# Fitting a nanobody to a LexA repressor DNA-binding domain-containing protein

How does a binder cover a surface that mixes oily side chains with polar groups? Burying nonpolar atoms is generally favorable, but a polar group that loses its water needs a new partner. Our target, a bacterial LexA repressor DNA-binding domain-containing protein, poses this problem across helices and a loop, where aromatic and aliphatic residues lie beside amides and charges.

Target sequence: MAENLEKPGVPQPARQFTTKQGQYLAFIYNYTAINGRPPSEADMQRYFRTAPPNVHDMILRLDEGGWIERTPGQARSIRVLVPPEELPVLKA

Starting nanobody (VHH): QLQLVESGGGLVQAGGSMRLSCAASGTNPRTVLGWHRQAPGKQRELVAKILQPVINYDDSVKGRFTISRDNTKNTVYLQMNSLKVEDTAVYYCAAIVLSRDTKTYWGQGTQVTVSS

Every structure here is computed, and every statement about binding is deduced from those models rather than measured. Residues are numbered sequentially along each chain, not by an antibody convention. Each mutant is compared with the parent sequence, meaning the best design up to that point.

## 1. L98A

Replacing the binder's L98, in CDR3, with alanine leaves predicted binding about the same. Leucine rests against target Y29 and A33, whereas alanine only grazes Y29. This nonpolar contact therefore seems to contribute little. The parent sequence keeps L98.

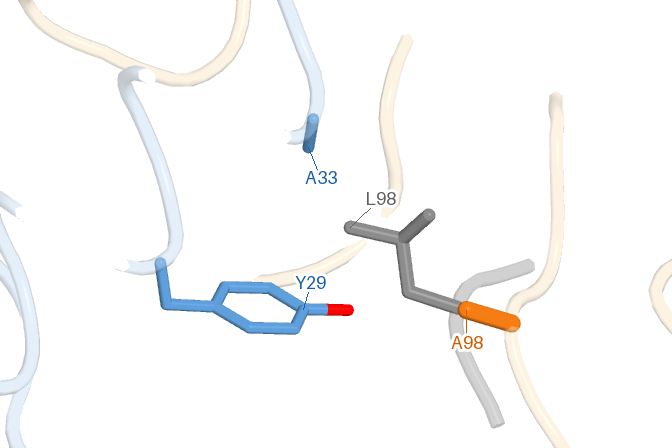
L98A beside target Y29 and A33, with the old side chain in gray, the new one in orange and target residues in blue. Each close-up shows one of several predicted models, with close polar atoms joined by dashes; only those that persist from model to model count as bonds in the text.

## 2. I96E

The predicted effect of I96E, in CDR3, is positive. Neither isoleucine nor glutamate makes a lasting contact with the target, and elsewhere binder N56 loses its hydrogen bond to target N35. The contacts do not explain the gain. This mutant becomes the parent sequence.

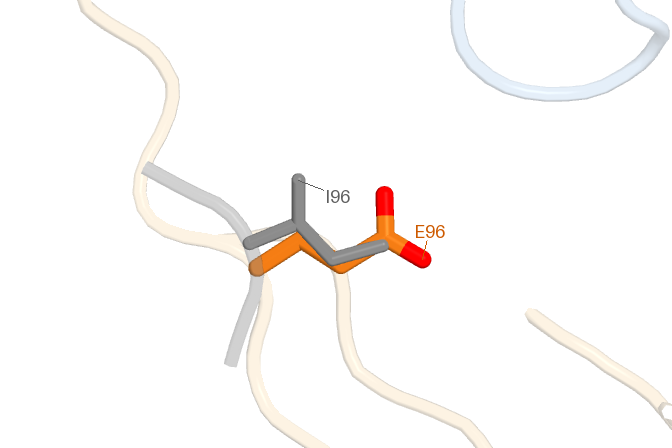
I96E, with no target residue near enough to be drawn.

## 3. V54L

With V54L, in CDR2, predicted binding is much stronger. Valine reaches target N30 and I34. Leucine, longer by one carbon, keeps both and also meets F27, Y31, Y47 and L90. It probably fills a largely aromatic, hydrophobic pocket that valine leaves partly empty. L54 joins E96 in the parent sequence.

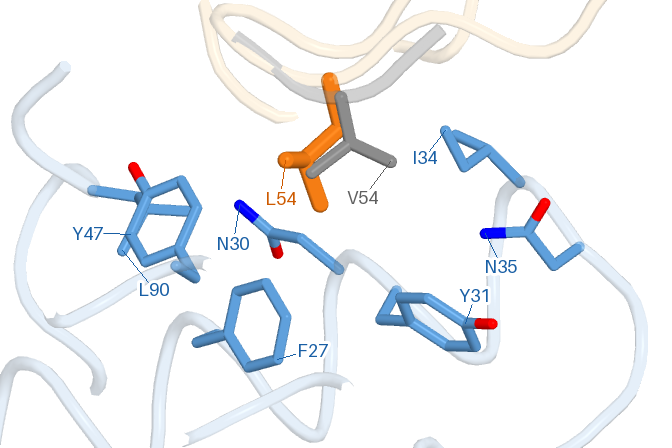
V54L among target F27, N30, Y31, I34, N35, Y47 and L90.

## 4. V32I

The CDR1 replacement V32I is computed to be neutral. Valine brushes target A33 and I34, while isoleucine settles against A33. Here an added carbon makes a closer contact without a clear benefit, so its value evidently depends on where it goes. V32 stays.

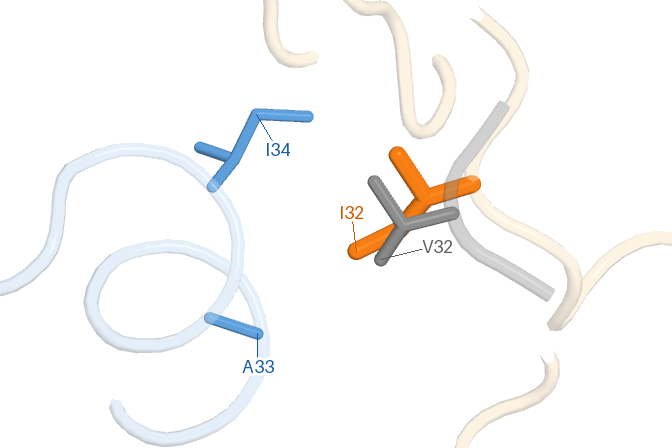
V32I next to target A33 and I34.

## 5. N56M

Predicted binding hardly changes with N56M, in CDR2. Asparagine lies against target I34 and forms a hydrogen bond with its backbone. Methionine keeps the packing but gives up the bond, which suggests that the bond is dispensable or that nonpolar contact makes up for it. The replacement is not carried forward.

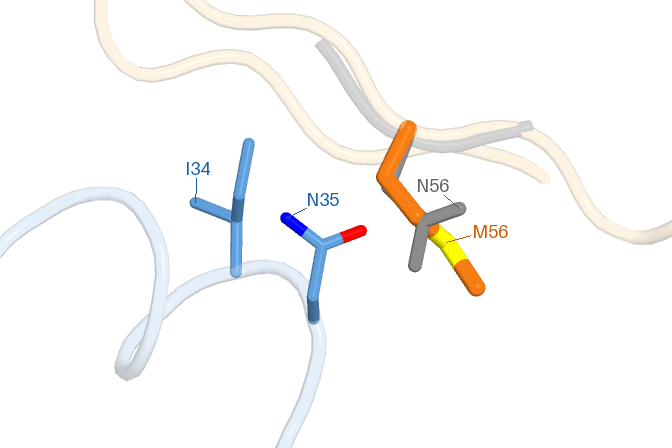
N56M with target I34 and N35.

## 6. L54F

Exchanging the binder's L54 for phenylalanine is computed to be unfavorable. The ring still meets target F27, N30, Y31 and I34, but loses Y47 and L90. Other contacts shift too: binder P53 leaves target A92, and binder N56 stops packing against target I34. In return, binder R30 gains packing against target L87, and the backbone of binder Q52 hydrogen-bonds to target N30.

A plausible reading is that the broad, rigid ring cannot sit as leucine does and displaces the binder. The parent sequence retains L54.

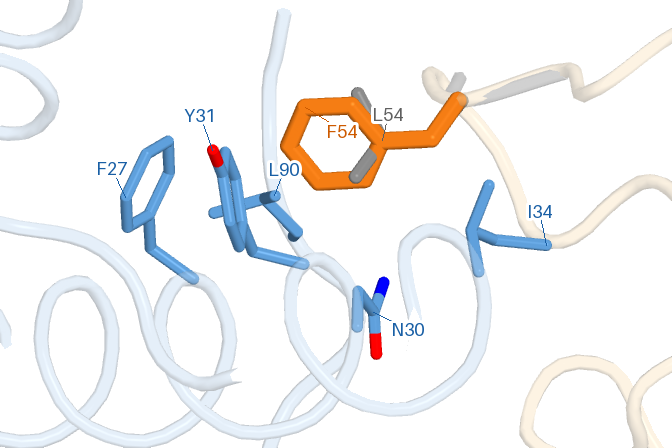
L54F with target F27, N30, Y31, I34 and L90, the old binder superimposed on the new pose.

## 7. R30H

R30H, in CDR1, has no appreciable predicted effect. The binder's arginine hydrogen-bonds to the target backbone at P84 and L87, and histidine keeps only the bond to L87. Neither the bond to P84 nor arginine's long, charged side chain appears essential. The parent sequence is unchanged.

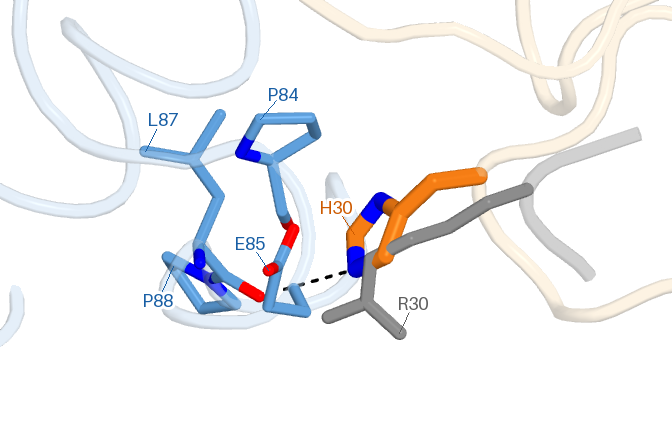
R30H near target P84, E85, L87 and P88.

## 8. R30W

Tryptophan at the same binder position, R30W, is also computed to be neutral. It retains the hydrogen bond to the backbone of target P84, loses the one to L87, and leans on P84 and E85. Quite different side chains thus fare alike here, as one would expect at an adaptable edge of an interface. R30 remains.

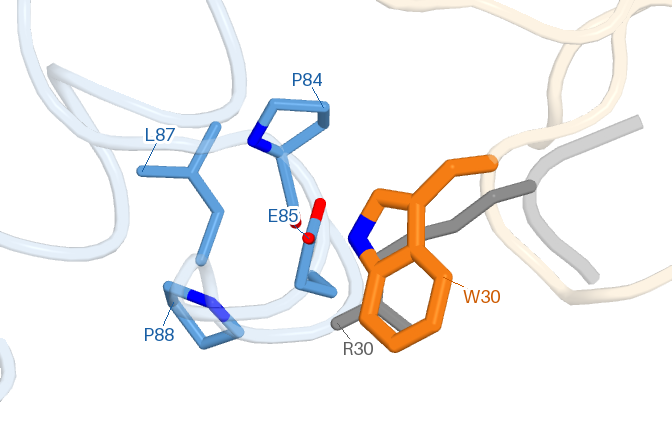
R30W near target P84, E85, L87 and P88.

## 9. S99T

The CDR3 mutant S99T is predicted to bind about as well as the parent sequence. Serine skims target Y29, P84 and E85, while threonine, with its extra methyl group, makes firmer contact with E85. A methyl against a charged, flexible residue may simply offer little. Serine is kept.

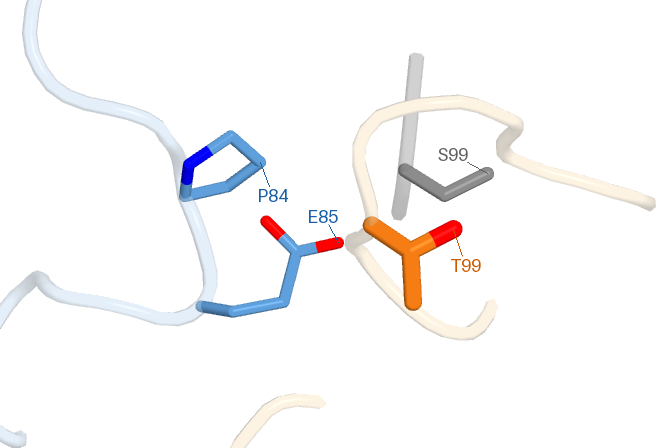
S99T beside target P84 and E85.

## 10. L54M

For L54M, in CDR2, the predicted effect is negative. Like phenylalanine, methionine holds on to target F27, N30, Y31 and I34 but loses Y47 and L90. A new hydrogen bond from binder K49 to the backbone of target A33 does not make up the difference. Hydrophobicity alone seems insufficient: leucine's forked end probably spans the pocket better than an unbranched chain. L54 stays.

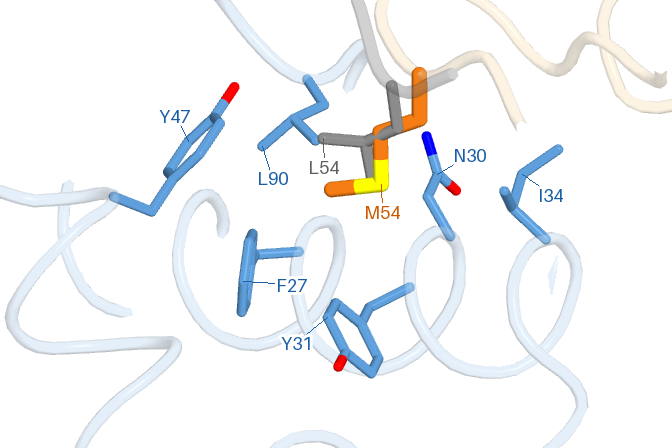
L54M among target F27, N30, Y31, I34, Y47 and L90.

## 11. K49G

Removing a CDR2 side chain with K49G leaves predicted binding essentially level. Lysine lies against target I34, which glycine scarcely reaches, and binder N56 picks up contact with target N35. Either the lysine adds little or the new contact offsets its loss. The parent sequence keeps K49.

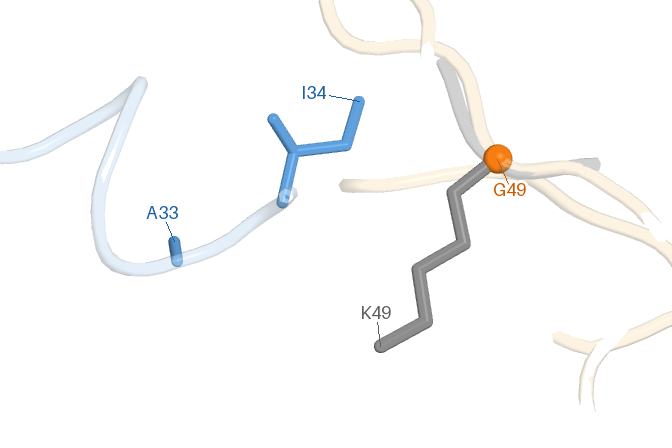
K49G with target A33 and I34.

## 12. L54R

Predicted binding is far weaker with L54R, in CDR2. Leucine nestles among target F27, N30, Y31, I34, Y47 and L90, but the arginine mutant cannot be placed reliably on the target, so there are no new contacts to interpret. The likely difficulty is that a long, charged side chain would have to shed water to enter a mostly nonpolar pocket with no acidic partner. Leucine is retained.

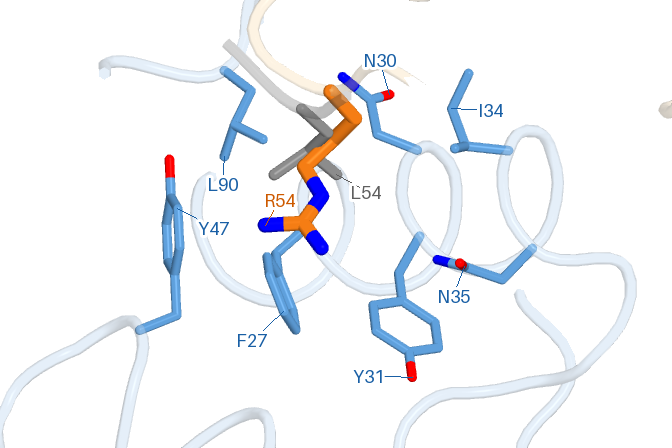
L54R with target F27, N30, Y31, I34, N35, Y47 and L90.

## 13. Q52D

The CDR2 replacement Q52D is computed to be favorable. Glutamine and aspartate both make only glancing contact with target L90, and binder L54 loses its contact with target I34. These contacts do not account for the improvement. The shorter, acidic side chain might influence loop shape or electrostatics, but that is conjecture. D52 enters the parent sequence alongside L54 and E96.

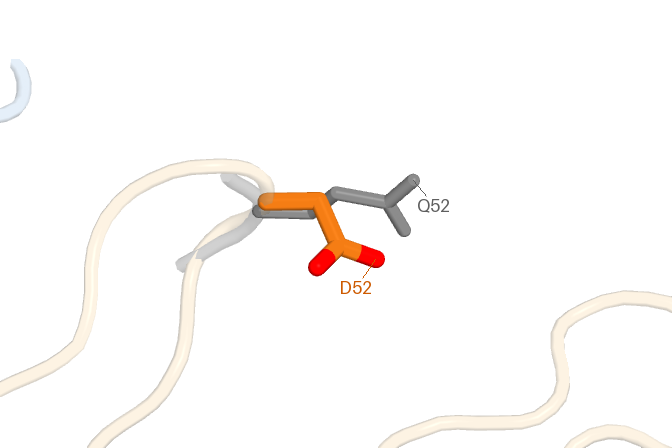
Q52D, with no target residue close enough to appear.

## 14. P53V

P53V, in CDR2, has a negative predicted effect. Proline fits against target Y47, L90 and A92, while valine keeps Y47 and A92 but misses L90. Binder D52 now contacts target L90 and hydrogen-bonds to target N30, yet this does not compensate. Proline's ring may both supply a compact nonpolar surface and restrain the backbone next to binder L54. P53 stays.

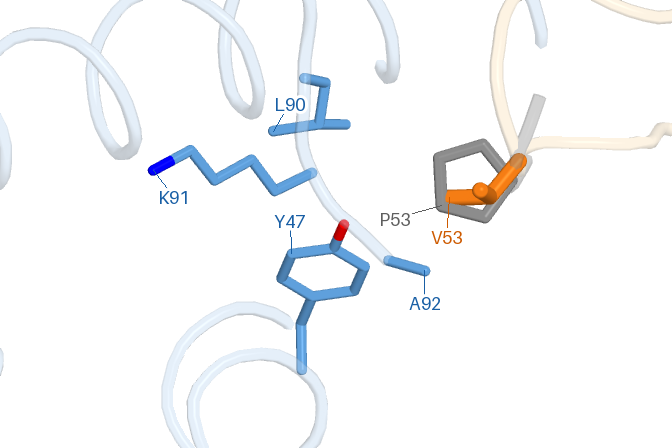
P53V beside target Y47, L90, K91 and A92.

## 15. N56T

The computed effect of N56T, in CDR2, is neutral. Threonine preserves the packing against target I34 and trades the hydrogen bond to that residue's backbone for one to target N35. Binder L54 also regains contact with I34. Together with the methionine mutant, this suggests that position 56 has several roughly equivalent ways to meet the helix. The parent sequence keeps N56.

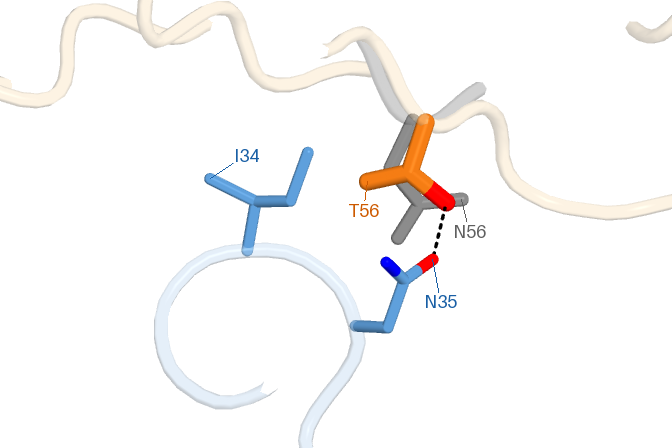
N56T with target I34 and N35.

## 16. S99T

Made in a parent sequence that now carries D52, S99T again leaves predicted binding about the same. As before, serine's light contacts with target Y29, P84 and E85 give way to threonine resting on E85. The change in CDR2 does not appear to alter what this CDR3 position tolerates, and the replacement is not adopted.

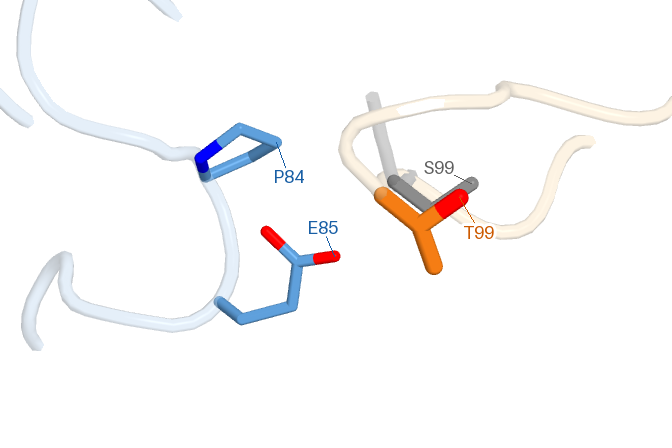
S99T next to target P84 and E85.

## The best design and what the target wants

The best design of the series combines Q52D, V54L and I96E. Its predicted binding is much stronger than that of the starting nanobody, and its interface is modelled with confidence.

Final sequence: QLQLVESGGGLVQAGGSMRLSCAASGTNPRTVLGWHRQAPGKQRELVAKILDPLINYDDSVKGRFTISRDNTKNTVYLQMNSLKVEDTAVYYCAAEVLSRDTKTYWGQGTQVTVSS

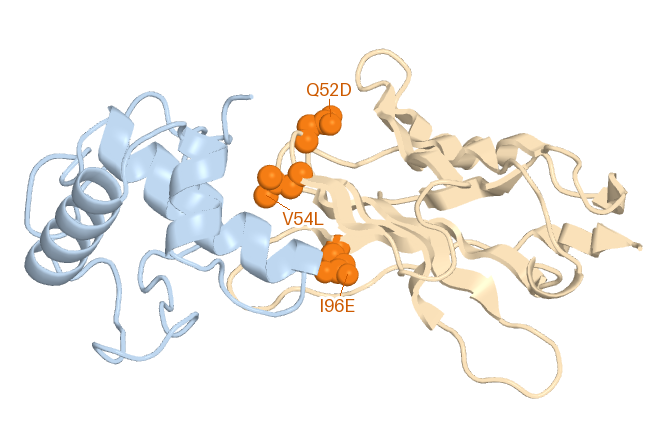
The whole final complex, with the target in pale blue, the binder in pale orange and the side chains that differ from the start as orange spheres.

The predictions favor an interface built around CDR2. Binder position 54 calls for a medium-sized, branched, nonpolar side chain: in the final model, leucine sits among target F27, N30, Y31, Y47 and L90. Valine, phenylalanine and methionine all miss Y47 and L90, and all give weaker predicted binding. At binder position 53, proline is preferred to valine and covers target Y47, L90 and A92.

Aspartate at binder position 52 and glutamate at 96 are also favored, although direct contacts explain neither. Binder L51 lies against target N30 and I34, binder P29 meets target V89, and the backbone of binder R100 hydrogen-bonds to target E85, but no mutant tests their importance. Binder positions 30, 32, 49, 56, 98 and 99 accept the replacements tried with little predicted change, even when a contact or hydrogen bond comes or goes.

The models therefore favor keeping P53 and L54 together, along with D52 and E96. They argue against giving up that proline, and against putting a shorter, aromatic or unbranched side chain at position 54. Above all, they disfavor placing a charged arginine in the hydrophobic pocket.